Nanobody design against a bacterial cupin type-2 domain-containing protein

Target sequence: MEVKNIETELKNAPIDKGASIKIAKLTGDDALSIFAAEVAPHSRLNPHYHTSGIETYQVYRGTGLMRIGRPDGETAVWTDELHVKTGDCFSIPEGSVHQIVNESDAPLMVIFSCPAAHLGNDRFFVKD

Starting nanobody: QVQLQESGGGLVQPGGSLRLSCAASGSIDEFSQFGWYRQPPGKQREWVATINNNGRTLYADSVKGRFAISRDNAKNTVYLQMNDLKPEDTAVYYCNAQSWFYESWGQGTQVTVSS

Computed backbone of the complex, before any changes:
């Protein structure tokens, strides 16, 4: 069984060109996997959803905004915004569009759990 | 940045078939999702079909059973096979690519379905 450290894995994760996020798989299997993500200051991911399975979040460090909605064809209908900080935990129900946003001047680090397919076969981007 | 170039549009009779191609180049990543959209004359652009990075597909109700989206990752090319074409399918067809951090559009290819 391999032990991985959150900060070590994020430090070593490749940074995406033109984007300001690092994502590292920490542990788990197909049914339940745990990932870390680091969102750079003033950065956001494109919104997306999954058809099956819950996605849980723990804010490891920093502050952020999680936008939540539902898909409507190719776009999102936004229904909620969660203002989150270090230590906060929350869930994204299956089928919900979500987008993590870092409007702060410091990195936002989160731990999230989901079926492995959420980073693979079961992910659909939508337009903001 | 990702560049997209559509081809394969043209004039076709009702009931006919066309295959659109979309060549993708640039900073494509393993998470990239592709889609086809269309803009009928005088109307807003509407979604047609999506294929995610692992080949799962979704279709608008108006094209289900007639259109098929596919991708060839070795060629970085996305296709839209359009069968049983109707005058209502007349539009400029646009290829779209999205990933975690980018969205890109092609310039469009005209499809005209008329007798």
């Amino acid at each position: 069984m391999e032990v991985k450290n959150i900060e070590t894995e994020l430090k070593n994760a490749p940074i995406d060109k033109g984007a300001s996020i690092k994502i590292a798989k920490l542990t788990g299997d197909d049914a339940l996997s745990i990932f870390a993500a680091e969102v750079a200051p003033h950065s956001r991911l494109n919104p997306h959803y999954h058809t099956s399975g819950i996605e849980t979040y723990q804010v490891y460090r920093g502050t952020g905004l999680m936008r939540i909605g539902r898909p409507d064809g190719e776009t999102a209908v936004w229904t909620d915004e969660l203002h989150v900080k270090t230590g906060d935990c929350f869930s994204i129900p299956e089928g919900s569009v979500h987008q993590i946003v870092n409007e702060s001047d410091a990195p936002l680090m989160v731990i999230f759990s989901c079926p492995a397919a959420h980073l693979g076969n079961d992910r659909f981007f939508v337009k903001d | 940045q990702v560049q997209l170039q559509e081809s394969g549009g043209g004039l076709v009779q009702p009931g006919g078939s066309l295959r659109l191609s979309c060549a993708a180049s640039g900073s494509i990543d393993e998470f990239s999702q592709f889609g086809w959209y269309r803009q009928p004359p005088g109307k807003q652009r509407e979604w047609v079909a999506t294929i995610n990075n692992n080949g799962r597909t979704l279709y608008a109700d108006s094209v289900k059973g007639r259109f098929a989206i596919s991708r060839d990752n070795a060629k970085n090319t996305v296709y839209l096979q359009m069968n049983d074409l109707k005058p209502e399918d007349t539009a400029v067809y646009y290829c779209n690519a999205q990933s975690w951090f980018y969205e890109s559009w092609g310039q469009g290819t005209q499809v005209t379905v008329s007798s």

The site centers on the target loop from Gly120 to Lys127 and the stretch around Leu45 and Asn46. The nanobody's CDR1 and CDR2 meet the loop, CDR3 reaches both segments, and framework residues touch target Glu74 and Lys127. Numbering is sequential along each chain rather than by an antibody scheme.

All structures, gains and losses here are computed predictions, not measurements. Each design is compared with the parent, the best design up to that point, and every change is in the nanobody.

The first design makes Arg56→Trp in CDR2, where arginine packs against target Asn121 and Phe124 and forms a salt bridge with Asp122. The result is a large predicted loss. No reliable binding arrangement emerges, so any cause is a guess, but a rigid indole may be hard to fit beside this loop.

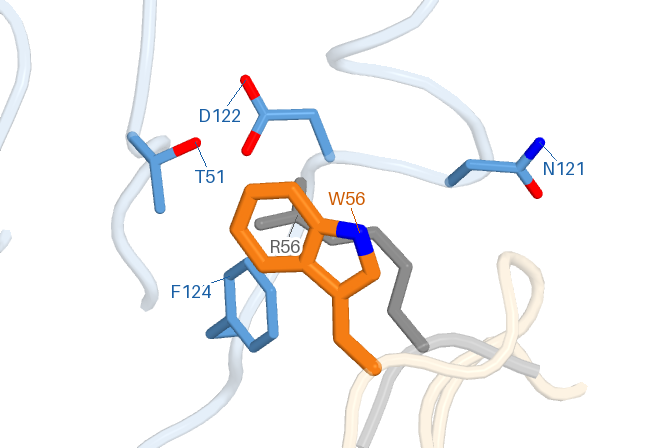
Arg56→Trp near target Asn121, Asp122 and Phe124, with the old side chain gray, the new one orange and target residues blue. Throughout, dashed lines are the polar contacts of just the one model drawn; a bond that most other predictions lack is treated as absent in the text.

Phe101→Trp enlarges a CDR3 ring that rests on target Asp16, Ile21 and Leu45. This brings a large predicted loss, again without a dependable placement. The space may suit a single ring better than a fused pair.

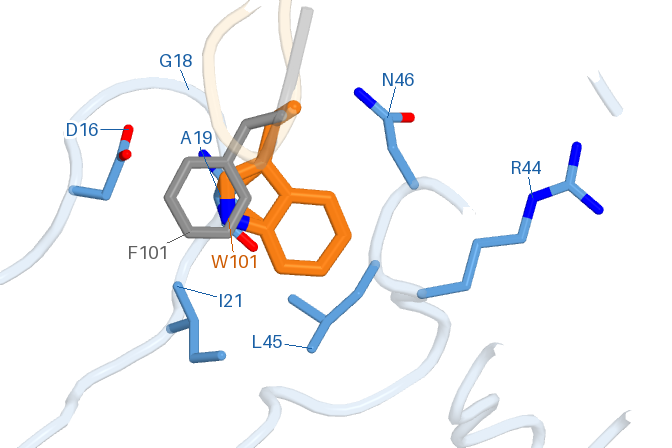
Phe101→Trp beside target Asp16, Ile21 and Leu45.

Gln33→Glu, Arg56→Lys and Phe101→Val come together. Besides the two positions just described, this alters a CDR1 glutamine that lies on target Phe124 and Phe125 and hydrogen-bonds to the latter's backbone. The predicted loss is large, and the complex is too uncertain to interpret. Glutamate lacks glutamine's hydrogen-bond donor and valine covers less surface than phenylalanine, but no single change can be blamed.

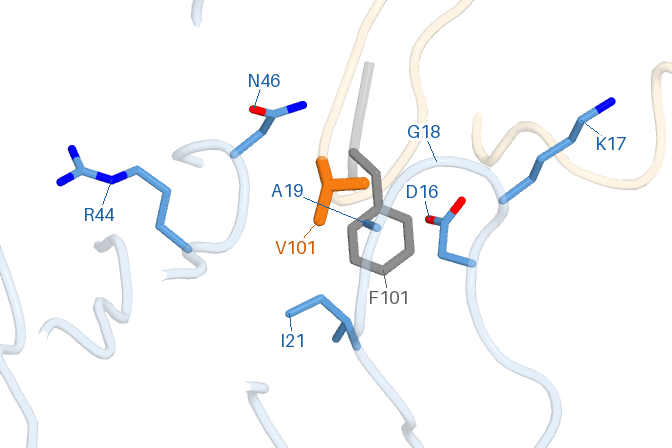
Phe101→Val near target Asp16, Ile21 and Arg44.

In CDR3, Gln98→Met replaces a residue that touches target Phe125 and hydrogen-bonds to the Val126 backbone. It gives a predicted gain and becomes the parent. Methionine packs against target Asn46, Phe125 and Val126, suggesting that flexible nonpolar contact is worth more here than the hydrogen bond.

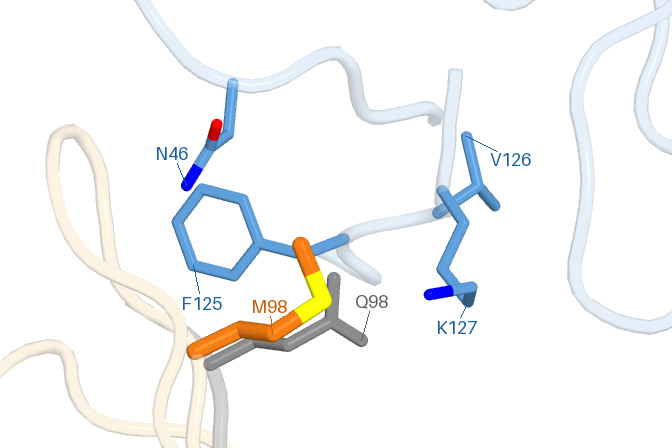
Gln98→Met among target Asn46, Phe125 and Val126.

The next design combines Phe31→Ile, Asn54→Gly and Tyr102→Thr. Phe31 in CDR1 only grazes target Arg123 and Phe125. Asn54 in CDR2 contacts target Gly120 and Asn121, hydrogen-bonding to the latter's backbone, and Tyr102 in CDR3 bonds through its own backbone to target Asn46. A predicted gain follows, and all three are kept. Ile31 settles against Arg123, Gly54 nearly loses contact, and Thr102 retains the backbone bond. Nanobody Asn53 also switches its hydrogen bond from target Arg123 to the Gly120 backbone. Smaller residues may let the loops seat better, though the credit cannot be divided.

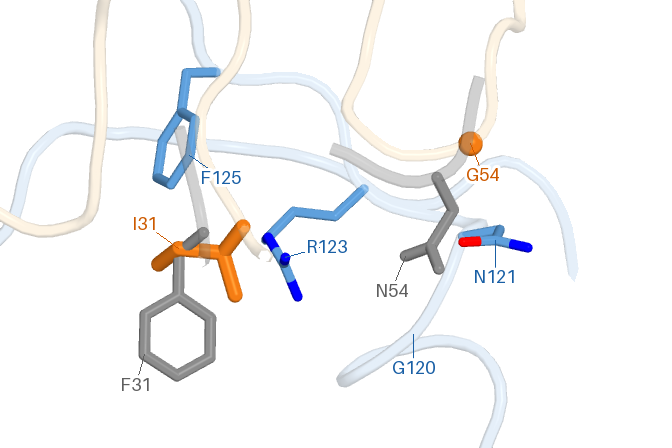
Phe31→Ile and Asn54→Gly by target Gly120, Asn121, Arg123 and Phe125.

Asn52→Gly removes a CDR2 side chain that hydrogen-bonds to the backbone of target Asn121 and Arg123 and leans on Phe124. The model returns a large predicted loss. Glycine makes no lasting contact, and nanobody Ile31 and Leu58 lose their hold on target Arg123 and Phe124, respectively. Asn52 probably anchors the loop for its neighbors.

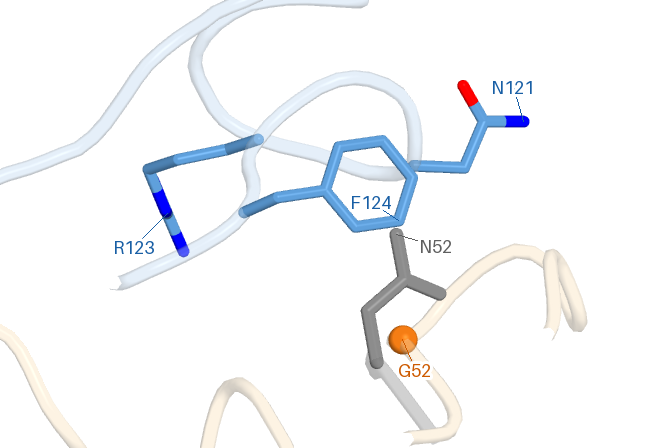
Asn52→Gly opposite target Asn121, Arg123 and Phe124.

Arg56→Gly strips away an arginine that, in this parent, hydrogen-bonds to target Thr51, pairs with Asp122 and touches Phe124. The outcome is a predicted gain, and the change is carried forward. Glycine only brushes Phe124, and no new contact explains the improvement. Given the tryptophan result, less bulk or more backbone freedom may matter more here than a salt bridge.

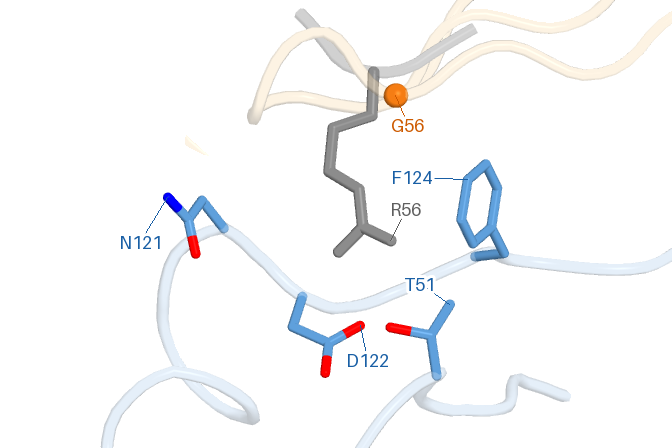
Arg56→Gly near target Thr51, Asp122 and Phe124.

Gly54→Ile is paired with Phe101→Trp. The glycine scarcely reaches target Asn121, while the phenylalanine now lies against target Ser20, Ile21, Arg44 and Leu45. Together they produce a large predicted loss. Ile54 adds packing on Gly120 and Asn121, but Trp101 shifts to Asp16, Ala19 and Ile21, away from Arg44 and Leu45. Tryptophan's earlier result makes it the likelier cause, although isoleucine may contribute.

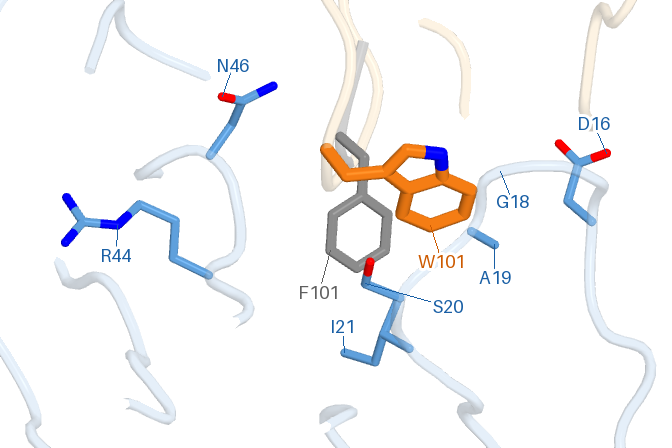
Phe101→Trp with target Asp16, Ala19, Ser20, Ile21 and Arg44.

Met98→Tyr puts a ring where methionine contacts target Asn46 and Phe125. This is a predicted loss. Tyrosine keeps Phe125 and hydrogen-bonds to target Lys127 but leaves Asn46, and nanobody Tyr37 loses target Glu74. As with glutamine, a hydrogen bond seems a poor substitute for methionine's fit.

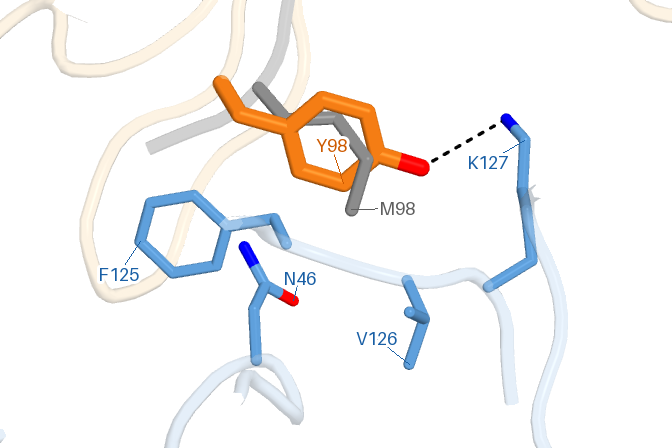
Met98→Tyr among target Asn46, Phe125 and Lys127.

Ser32→Ala alters a CDR1 residue with no persistent target contact. The prediction is essentially unchanged, and the parent stays. Alanine also makes no steady contact, though neighboring Ile31 picks up target Phe125.

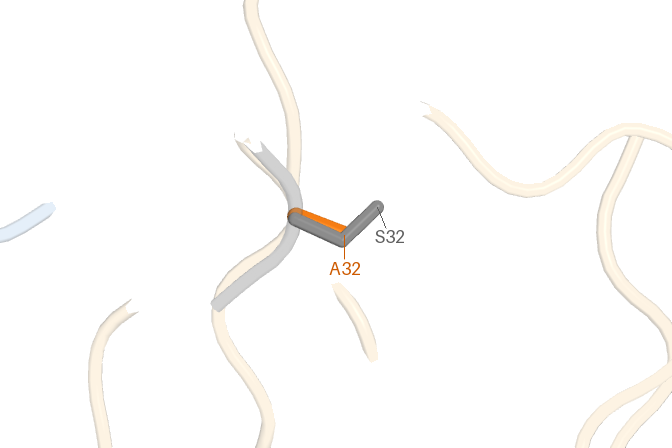
Ser32→Ala, with no target residue near enough to draw.

Ser32→Ala is then combined with Glu103→Asp, which shortens a CDR3 side chain salt-bridged to target Lys127. The pair yields a predicted gain and becomes the parent. Aspartate keeps the bridge and also packs against the lysine, which gains a hydrogen bond from nanobody Asn96 and contact with Met98. Since Ala32 alone was neutral, the shorter acid is the probable source, perhaps by drawing Lys127 toward CDR3.

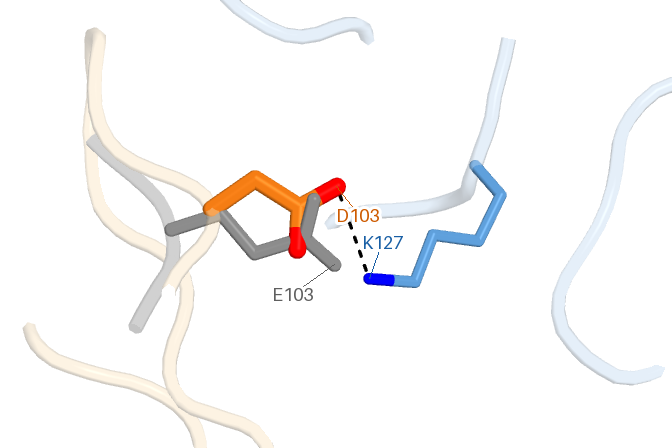
Glu103→Asp next to target Lys127.

Thr102→Ser and Asp103→Leu alter the residues that provide a backbone bond to target Asn46 and the salt bridge to Lys127. A large predicted loss results. Serine preserves the bond, whereas leucine touches Lys127 without balancing its charge, and nanobody Tyr37 loses that lysine. The missing acid is the more plausible cause, though it is not tested alone.

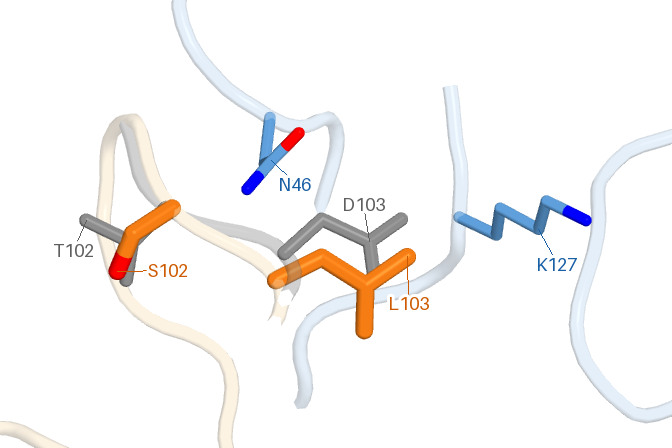
Thr102→Ser and Asp103→Leu by target Asn46 and Lys127.

Another design makes Gly56→Phe, Leu58→Ala and Trp100→Tyr. In CDR2, Gly56 skims target Phe124 and Leu58 packs on it. Trp100 in CDR3 nestles among target Ile23, Leu45, His48, Arg123 and Phe125, with a backbone bond to Asn46. The combination shows a large predicted loss. Tyrosine keeps those partners and adds hydrogen bonds, and Phe56 reaches Phe124, but Ala58 and nanobody Gln33 both lose that ring. Bulk at 56, lost packing at 58 or a smaller ring at 100 could each be responsible.

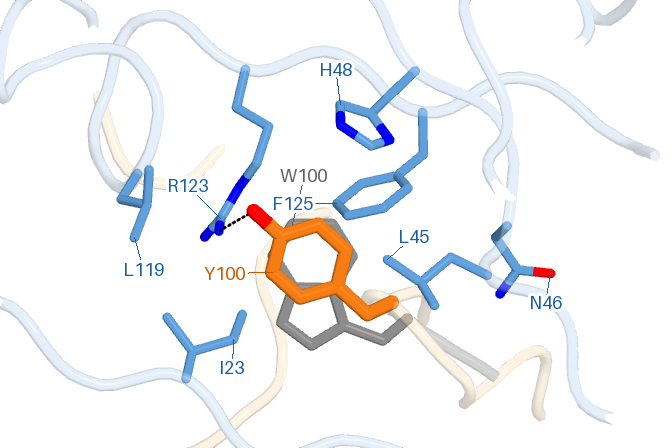
Trp100→Tyr among target Ile23, Leu45, His48, Arg123 and Phe125.

Thr50→Ile, Asn53→Thr and Gly54→Tyr all fall in CDR2, where Thr50 touches target Phe124, Asn53 bonds to the Gly120 backbone and Gly54 sits at the edge of Asn121. The predicted loss is large. Ile50 keeps Phe124 and Tyr54 packs on Gly120 and Asn121, but Thr53 disengages, and nanobody Ile31 loses target Arg123 and Phe125. The lost bond or crowding at 54 may displace the loops.

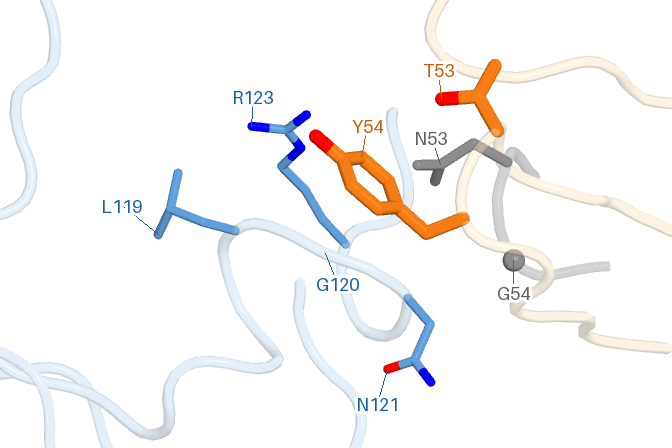
Asn53→Thr and Gly54→Tyr near target Gly120, Asn121 and Arg123.

Asn52→Ser comes with Ser99→Ala in CDR3. Asn52 currently bonds to the target Arg123 backbone and touches Phe124, while Ser99 uses its backbone to bond to target Asn46. The design registers a predicted loss. Ala99 keeps its bond, but Ser52 bonds to the Gly120 and Asn121 backbone instead, and framework Trp47 loses target Gly73 and Glu74. The shorter side chain at 52 may shift the nanobody's seating, though an effect of Ala99 cannot be excluded.

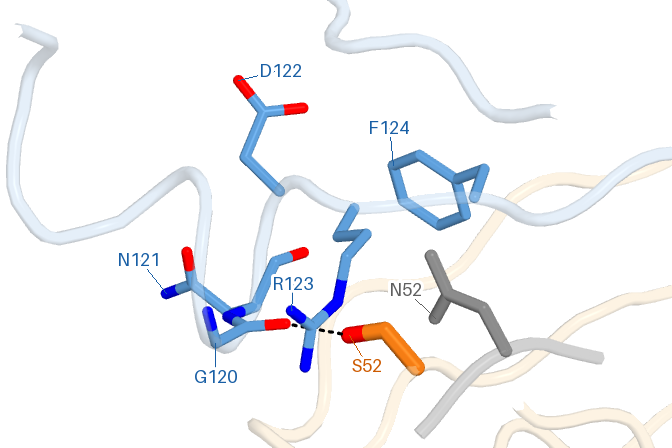
Asn52→Ser along the target loop from Gly120 to Phe124.

The best design carries Phe31→Ile, Ser32→Ala, Asn54→Gly, Arg56→Gly, Gln98→Met, Tyr102→Thr and Glu103→Asp. It shows a large predicted gain over the start, with a confidently modelled interface.

Best design: QVQLQESGGGLVQPGGSLRLSCAASGSIDEIAQFGWYRQPPGKQREWVATINNGGGTLYADSVKGRFAISRDNAKNTVYLQMNDLKPEDTAVYYCNAMSWFTDSWGQGTQVTVSS

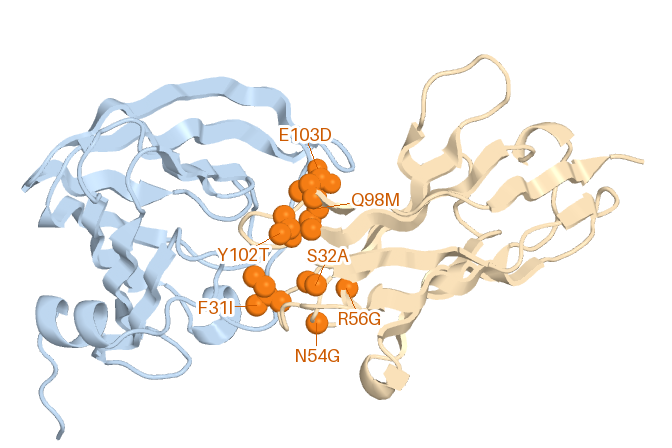
The final complex, with the target pale blue, the nanobody pale orange and side chains that differ from the start as orange spheres.

The predictions favor a binder that grips the target's Gly120 to Lys127 loop while CDR3 backbone at 99, 100 and 102 hydrogen-bonds to target Asn46. The best-supported choices are Asn52 to bond to the loop's backbone, flexible nonpolar Met98 against target Phe125, Phe101 against target Ile21 and Leu45, and a short acid at 103 for target Lys127. Nanobody Gln33, Asn53, Leu58 and Trp100 also carry the interface and appear worth keeping, though they are only changed in combinations.

Glycine is favored at nanobody position 56 and, less certainly, at 54. The predictions argue against tryptophan at 56 or 101, tyrosine at 98, shortening Asn52 and, probably, removing the charge at 103. Added contacts alone are a poor guide, since several designs gain them and still show a predicted loss.